# A nanobody against a bacterial YdhG-like protein

The target was a bacterial protein containing a YdhG-like domain, and the sequence used here may represent just one domain of it. The site was made up of several strands, the loops around them, part of the N-terminal segment and the end of a helix near the C-terminus. All structures here were computed rather than measured, and each gain or loss in binding was a prediction based on the modelled interface.

Target sequence: MSGNKTKPNNVSVDEFLATVSQERADEARKIIAIMARITGEPAVMWGPSIIGFGSVHYKYDSGREGDMPLLGFSPRKASLTIYFMEGFDQYEDELAQLGKVRTSKGCLYVTKLTNIDIGVLTNMIESSYKLYIKT

Starting nanobody: QVQLVESGGGLVQPGGSLRLSCAASGITSSFYVMGWYRQAPGKQRELVARSLLSGAAIYADSVKGRFTISRDNDKSTVYLQMNSLKPEDTAVYYCNIVIFDFRPPSDTESWGQGTQVTVSS

Predicted complex (target, then binder):
């Protein structure tokens, strides 16, 4: 039983960040510090561009199984993309205070960290993490 | 393309129970979340419950303690057990899936066509 799952890889986060602009790398390191502090986990590459923290194992009744990071984000050319797999329905107040962002159903897109309140973002990330440590 | 097939809606008296199910097909990623939303006439669609891969579940305050989301991961099916139903729960209930992709980072949302739940004496 195999799945098409994203896995940690051997590329170091520092090696990956050398491939993006210096501004984006500096922003990514700020998000890394936040997520590492919240999770107590080191930053690890998942796939080609995702920086993830922690791991949770899941198993379907069929025996199909895999791993996923507890928190993750990707420093992209156009934006930092931060996963909130629980969606944003519960973050209406935070999103109103956060600043200049865009959302999909489960991704937060931040063009520049200086356009947002990092404290509000930190609170959202912490709330998201707490969902995954309750099983 | 992902398709969602809902079932289990109907007419029930206050205090009664219903179990909704939603079978998903065409899922190619192991990273997805499924859930239930509802829309009453003249109101906006609202989250009812969402099931995460980690086993965590999110519920609207109005349904906590009465509704339980669960899933059969073998068939990518999600269920909503609805107990102690009230007239206020009358709505069209929609199954939802969000599939996450990492190449590149993105998500794709799909909806079912909805199933009517009517709670009336």
């Amino acid at each position: 039983m195999s799945g098409n799952k994203t896995k940690p890889n051997n590329v170091s986060v520092d090696e990956f960040l050398a491939t993006v602009s210096q501004e984006r790398a500096d922003e990514a390191r700020k998000i890394i510090a936040i997520m590492a502090r919240i999770t107590g986990e080191p930053a690890v590459m998942w796939g080609p561009s995702i920086i993830g923290f922690g791991s949770v194992h899941y198993k379907y009744d069929s025996g199909r199984e895999g791993d996923m990071p507890l928190l993750g984000f990707s420093p992209r050319k156009a934006s930092l993309t931060i996963y909130f797999m629980e969606g944003f329905d519960q973050y209406e107040d935070e999103l109103a205070q956060l600043g200049k962002v865009r959302t999909s159903k489960g991704c937060l897109y931040v063009t520049k960290l200086t356009n947002i309140d990092i404290g509000v973002l930190t609170n959202m990330i912490e709330s998201s993490y707490k969902l995954y440590i309750k099983t | 393309q992902v398709q969602l097939v809902e079932s289990g809606g109907g007419l029930v008296q206050p205090g009664g129970s219903l179990r909704l199910s939603c079978a998903a097909s065409g899922i190619t990623s192991s990273f997805y979340v499924m859930g239930w939303y509802r829309q009453a006439p003249g109101k906006q669609r609202e989250l009812v419950a969402r099931s995460l891969l980690s086993g965590a579940a999110i519920y609207a305050d109005s349904v906590k303690g009465r509704f339980t989301i669960s899933r059969d991961n073998d068939k990518s099916t999600v269920y909503l057990q609805m107990n102690s139903l009230k007239p206020e729960d009358t709505a069209v209930y929609y199954c939802n899936i969000v599939i996450f992709d990492f190449r590149p980072p993105s998500d794709t949302e799909s909806w079912g066509q909805g199933t009517q739940v009517t709670v009336s004496s």

Residues are numbered sequentially along each chain, without an antibody numbering scheme. Every replacement was made in the nanobody, and each variant was compared with the parent, meaning the best design up to that point.

## CDR3 and the neighbouring CDR2

The first variant was R103->D, in CDR3, where the arginine had rested against target P48. It scored above the starting design and became the parent. The aspartate still touched P48, while CDR1 gained backbone hydrogen bonds from binder T28 to target R64 and from binder Y32 to target Y60. The unchanged local contact did not explain the gain, though an acid may have suited a site bearing several lysines and arginines.

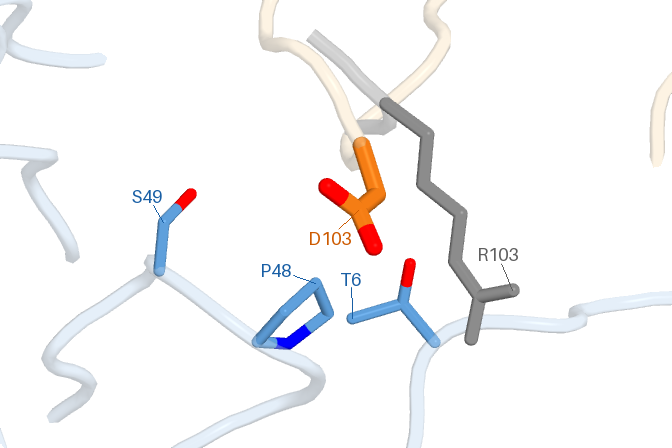
R103->D beside target T6, P48 and S49, with the old side chain in gray, the new one in orange and target residues in blue. Only one of the repeated predictions is pictured each time, with dashes for its possible hydrogen bonds; the description keeps to bonds found in a majority of the models.

P105->Y + E109->Q changed two more CDR3 positions. Binder P105 had sat against target R76, T81 and Y83, and binder E109 had formed a salt bridge with target K105. Predicted affinity fell sharply, and the model could no longer place the nanobody reliably. Tyrosine may have been too bulky for the proline's niche, and glutamine could not supply the charge, but this variant did not separate the two effects.

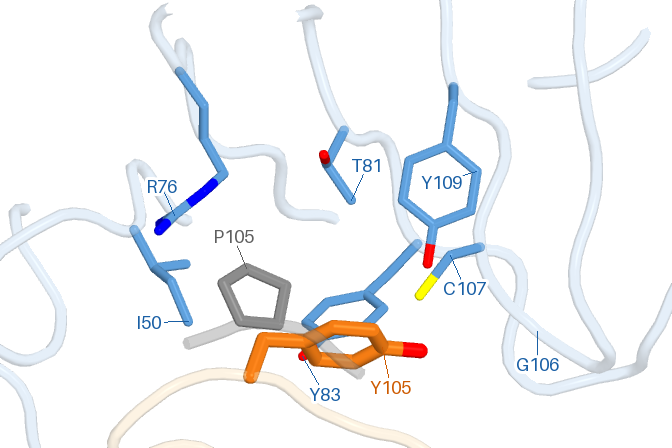
P105->Y laid onto the parent's pose, among target residues including R76, T81 and Y83.

In CDR2, L52->K replaced a leucine that had leaned on target E86. The score was essentially unchanged, so the parent stayed. The lysine lay against target Y132 and formed no salt bridge with E86. It seems to have traded one modest contact for another, a reminder that placing opposite charges near each other does not ensure that they pair.

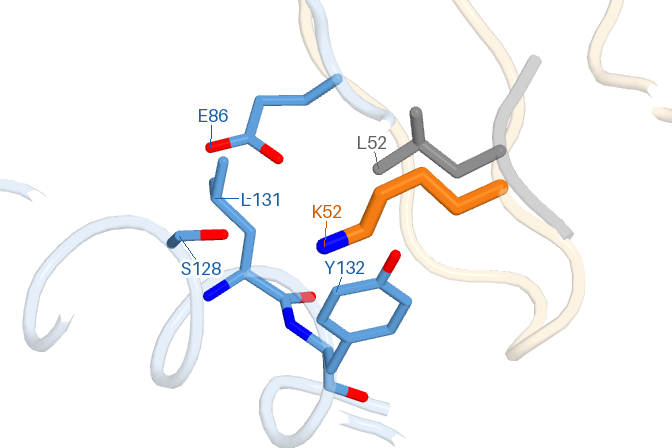
L52->K with target E86, S128, L131 and Y132.

## The target's S104 to C107 loop and the adjoining strands

Binder D107 had hydrogen-bonded to target S104 and to the backbone of target K105 and G106, while also touching K105. The variant D107->N scored far below the parent and gave no dependable binding pose. Asparagine is almost the same size as aspartate, but it swaps one accepting oxygen for a donor group and loses the charge. That probably made it a poor partner for a loop offering several hydrogen-bond donors close together.

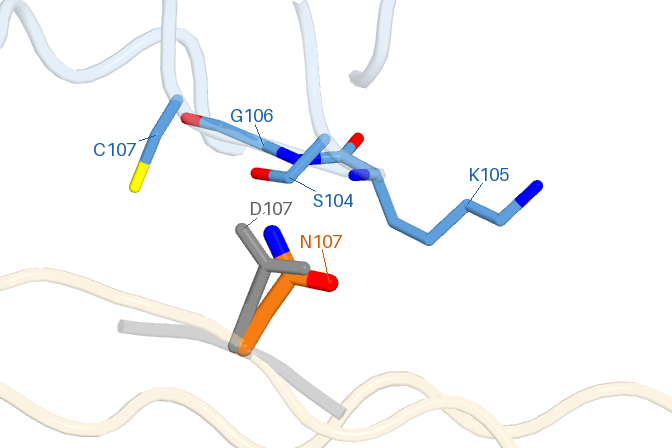
D107->N overlaid on the parent's pose, next to target S104, K105, G106 and C107.

D107->T was tried against the same cluster of loop hydrogen bonds. Again there was a large fall in predicted affinity, with the nanobody's placement left uncertain. Threonine is shorter, branched and neutral, and its single hydroxyl presumably could not stand in for both oxygens of a carboxylate.

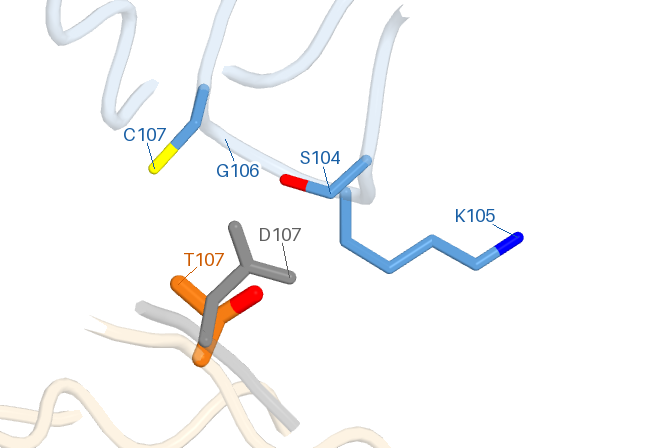
D107->T placed on the parent's pose at the target loop from S104 to C107.

F100->L altered a CDR3 phenylalanine that had covered target M85 and G106. This variant scored below the parent. Leucine kept the M85 contact but lost G106, and binder F102 lost touch with target T6. Glycine leaves its backbone exposed, and a broad, flat ring probably covered that surface better than a smaller, branched side chain.

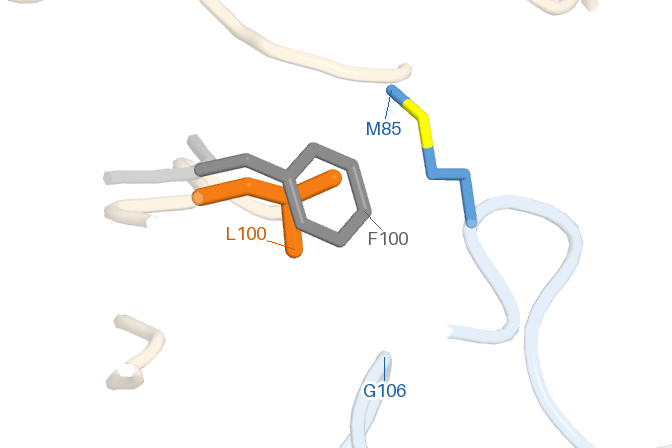
F100->L with target M85 and G106.

Next door, D101->E lengthened an aspartate that had only grazed target Y83. Predicted affinity held level, and the replacement was not kept. The glutamate made no consistent contact with the target, which suggested that the extra methylene had little to act on.

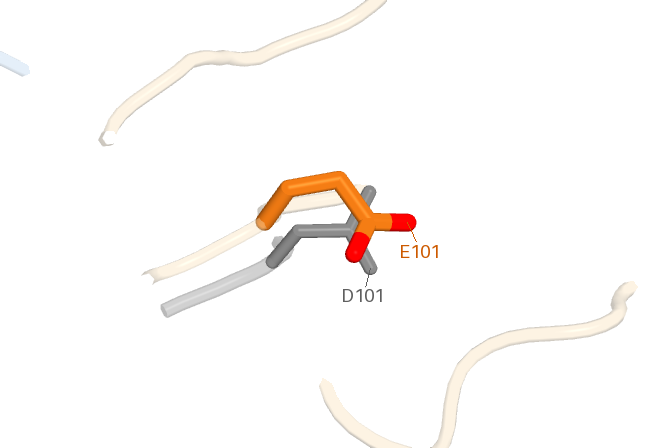
D101->E, with no target residue close enough to be drawn.

A broader variant combined R50->T + D101->T + S106->L + D107->E. Binder R50, in CDR2, had touched target E86, hydrogen-bonded to its backbone and formed a salt bridge with target D89. Binder D101 and S106 had only brushed target Y83 and C107, respectively, while D107 had held the target loop. Together the replacements scored below the parent.

The new T50 and L106 had no lasting target contacts, T101 remained marginal, and E107 preserved the loop hydrogen bonds. Losing the arginine's grip on an acidic patch was a plausible cost, but the fall could not be assigned to any one replacement.

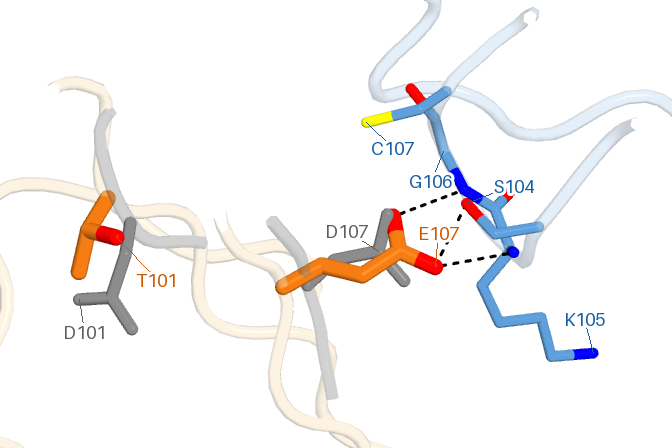
D107->E and D101->T, shown with target S104, K105, G106 and C107.

## The CDR1 and CDR2 side of the interface

F31->W + D107->Q paired a CDR1 replacement with another at the loop-binding aspartate. Binder F31 had contacted target N4, Y58 and M68, and D107 had made its usual bonds to target S104, K105 and G106. Predicted affinity fell. Tryptophan retained only M68, and binder Y32 lost its backbone hydrogen bond to target Y60. Glutamine still bonded to the backbone of K105 and G106 but merely touched S104.

Either replacement could have been responsible. Since a neutral glutamine left the pose intact, loss of charge alone seemed insufficient to explain the earlier collapses at position 107.

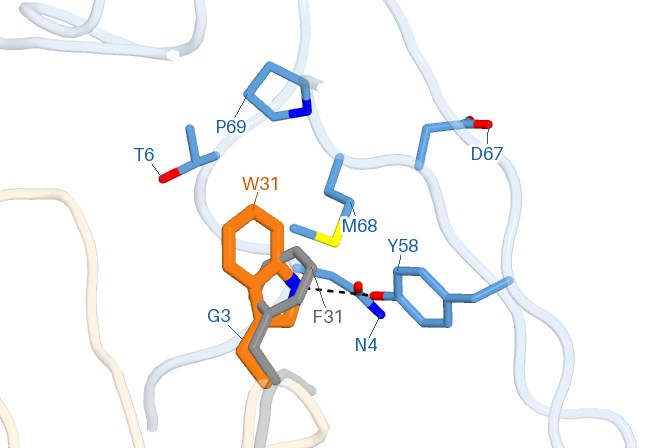
F31->W among target residues including N4, Y58 and M68.

Back in CDR2, S54->N replaced a serine lying against target Y132, at the end of the helix. Predicted affinity rose, and this variant became the parent, now carrying R103->D + S54->N. The asparagine contacted target V56 on a nearby strand. Its greater reach may have filled the space between helix and strand better, though the swap of contacts was thin evidence for a mechanism.

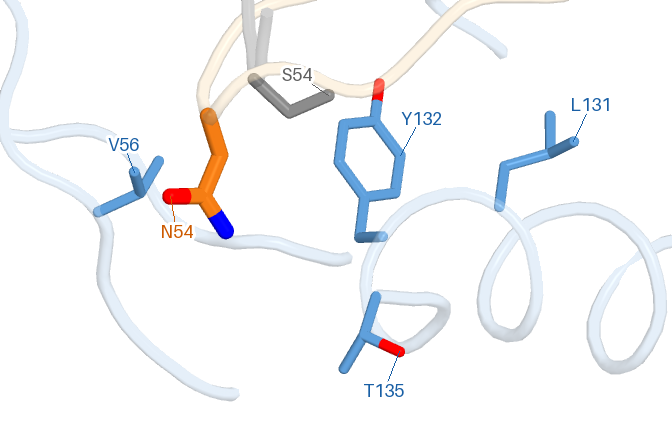
S54->N with target V56, L131, Y132 and T135.

## The far end of CDR3

P105->A trimmed the binder proline that had nestled against target R76, T81 and Y83. The result came in below the parent. Alanine kept T81 and Y83 but lost R76, and binder D107 no longer rested on target K105. With these neighbouring residues, the proline's extra surface or its restraint on the backbone may have helped position the loop.

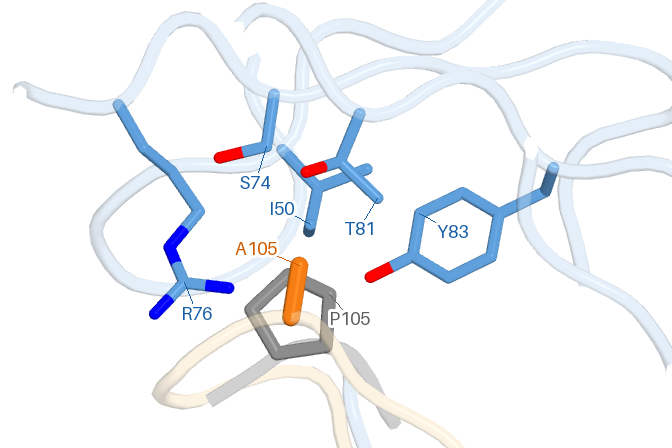
P105->A with target I50, S74, R76, T81 and Y83.

D107->E was then tested alone, on the aspartate bonded to target S104 and the backbone of K105 and G106. It lowered predicted affinity. Glutamate kept the charge and the same hydrogen-bond partners, and even added some contact with S104, so the contacts did not account for the fall. A longer, more flexible side chain may have reached those partners at some cost in strain or freedom of movement. Taken together, the variants pointed to a need for both aspartate's carboxylate and its length.

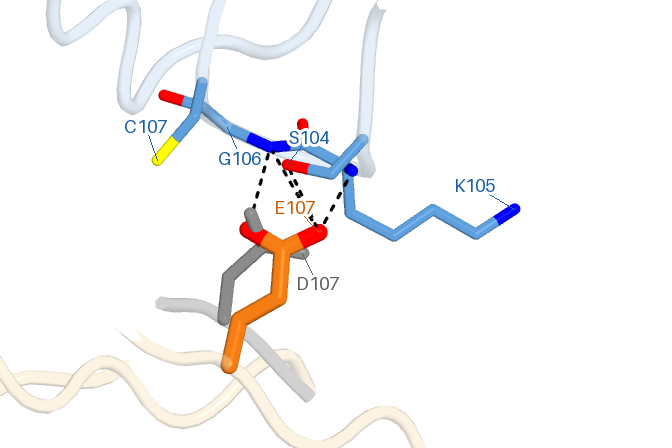
D107->E at the target loop of S104, K105, G106 and C107.

E109->Q, also on its own this time, neutralized the binder glutamate that had paired with target K105. The variant scored below the parent. Glutamine still lay against the lysine, but the salt bridge was gone, which pointed to the charge as the useful feature. This fall was smaller than that of P105->Y + E109->Q on the earlier parent, suggesting that the tyrosine had added damage of its own.

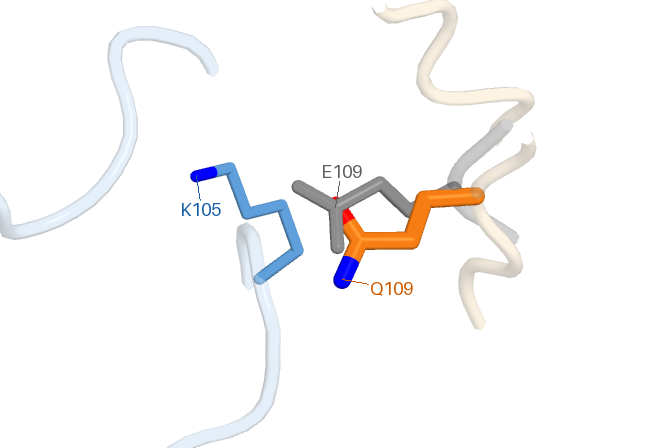
E109->Q beside target K105.

## Across CDR1 and CDR3

In S29->N + E109->D, the CDR1 serine had made only glancing contact with target R64, while the glutamate had supplied the salt bridge to target K105. The pair scored above the parent, and both replacements were carried forward. N29 settled against R64, D109 kept the salt bridge, and binder F102 gained contact with target M68. Fuller contact at R64 or a shorter, less mobile acid could each have helped, but neither was tested alone.

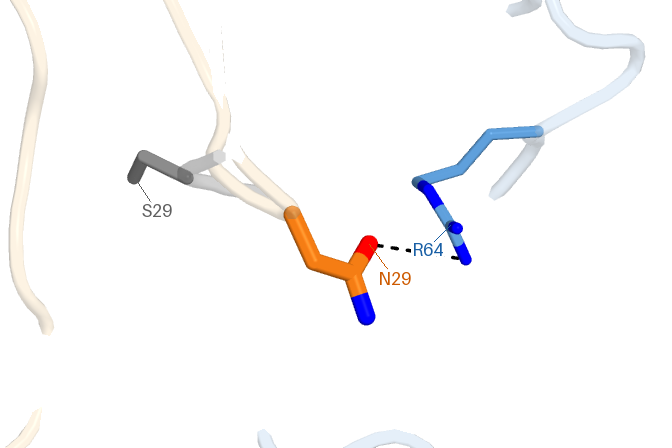
S29->N beside target R64.

The next variant was F31->V + V98->I + P104->E + P105->A. Binder F31 had contacted target Y58, M68 and M85, and binder V98 had touched target K105. Of the two binder prolines, P104 had skimmed target R76, and P105 had lain against target S74, R76, T81 and Y83. Predicted affinity rose, and the parent took on all four replacements.

V31 kept Y58 and M68, I98 stayed on K105, and E104 still scarcely reached R76. A105 touched R76 and T81 and made a backbone hydrogen bond to target Y109. New backbone hydrogen bonds also linked binder S30 to target R64 and binder D103 to target R76, although binder F100 and D101 lost their contacts with target Y83.

P105->A had lowered the score by itself, so its effect may have depended on context. Removing both prolines perhaps let CDR3 settle into a new shape with different backbone bonds. It was also possible that the other replacements simply outweighed its cost.

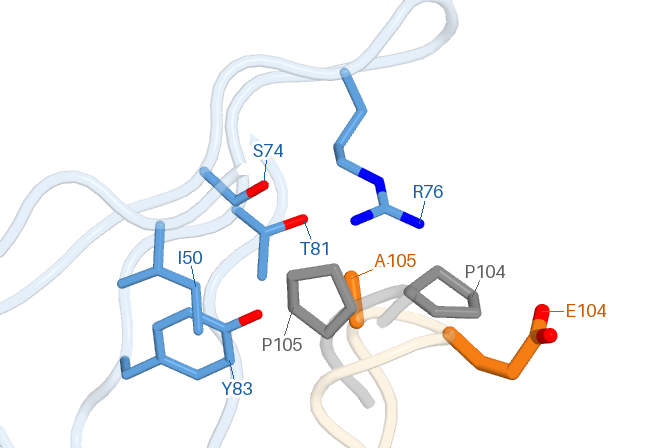
P105->A and P104->E with target I50, S74, R76, T81 and Y83.

F102->W enlarged the CDR3 ring that had sat among target I50, M68 and Y83. The variant scored on a par with the parent and was not adopted. Tryptophan kept those partners, reached target P69 and M85, and made backbone hydrogen bonds to target R76 and Y83, while binder F100 lost target G106. The pocket evidently had room for a larger ring, but the added contacts brought no predicted gain, perhaps because the neighbouring phenylalanine was seated less well.

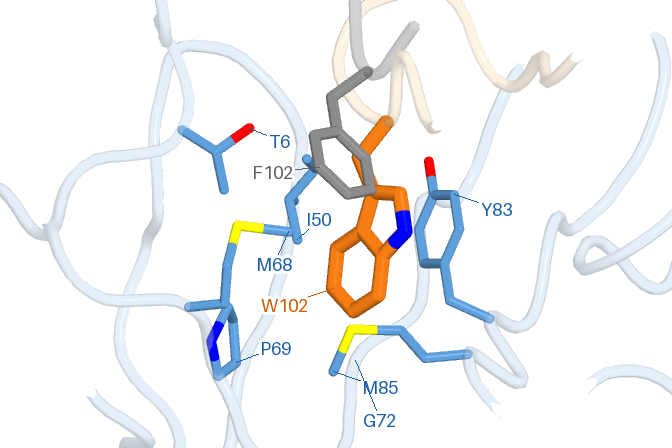
F102->W among target residues including I50, M68, P69, Y83 and M85.

## The whole interface

The best design carried S29->N + F31->V + S54->N + V98->I + R103->D + P104->E + P105->A + E109->D. It scored far above the starting nanobody, and its interface was modelled with confidence.

Final nanobody: QVQLVESGGGLVQPGGSLRLSCAASGITNSVYVMGWYRQAPGKQRELVARSLLNGAAIYADSVKGRFTISRDNDKSTVYLQMNSLKPEDTAVYYCNIIIFDFDEASDTDSWGQGTQVTVSS

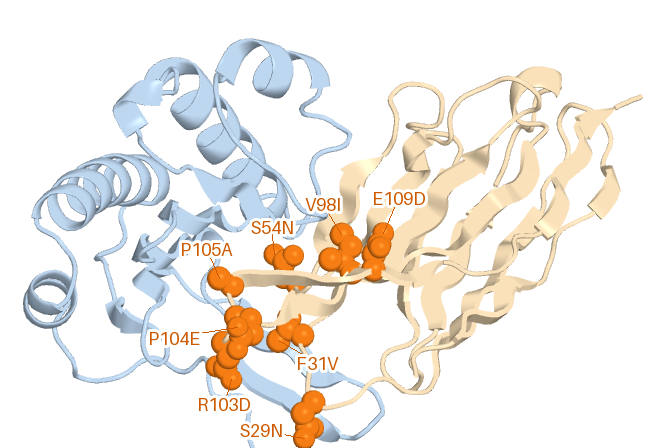
The final complex, with the target in pale blue, the nanobody in pale orange and side chains that differ from the start as orange spheres.

The predictions favored acidic CDR3 side chains at the target's S104 to C107 loop. The clearest requirement was aspartate at binder position 107, since every variant that replaced it scored lower. Binder position 109 wanted an acid to pair with target K105. Aspartate was also preferred to arginine at binder position 103, where it ended up in a salt bridge with target K5.

Beside those charges, the models favored aromatic cover, with binder F100 over target M85 and G106, and phenylalanine or tryptophan at binder position 102 against target I50, M68 and Y83. Binder position 105 did best with a compact residue, either proline or, alongside its accompanying replacements, alanine. In CDR2, asparagine was preferred to serine at position 54, and R50 looked worth keeping against target E86, although it was never changed alone. CDR1 contributed backbone hydrogen bonds to target Y60 and R64, and valine sufficed at its position 31 in the final combination.

The predictions argued against neutralizing binder position 109, shrinking F100 to leucine, making even conservative changes to D107 and, less certainly, putting a bulky ring at binder position 105.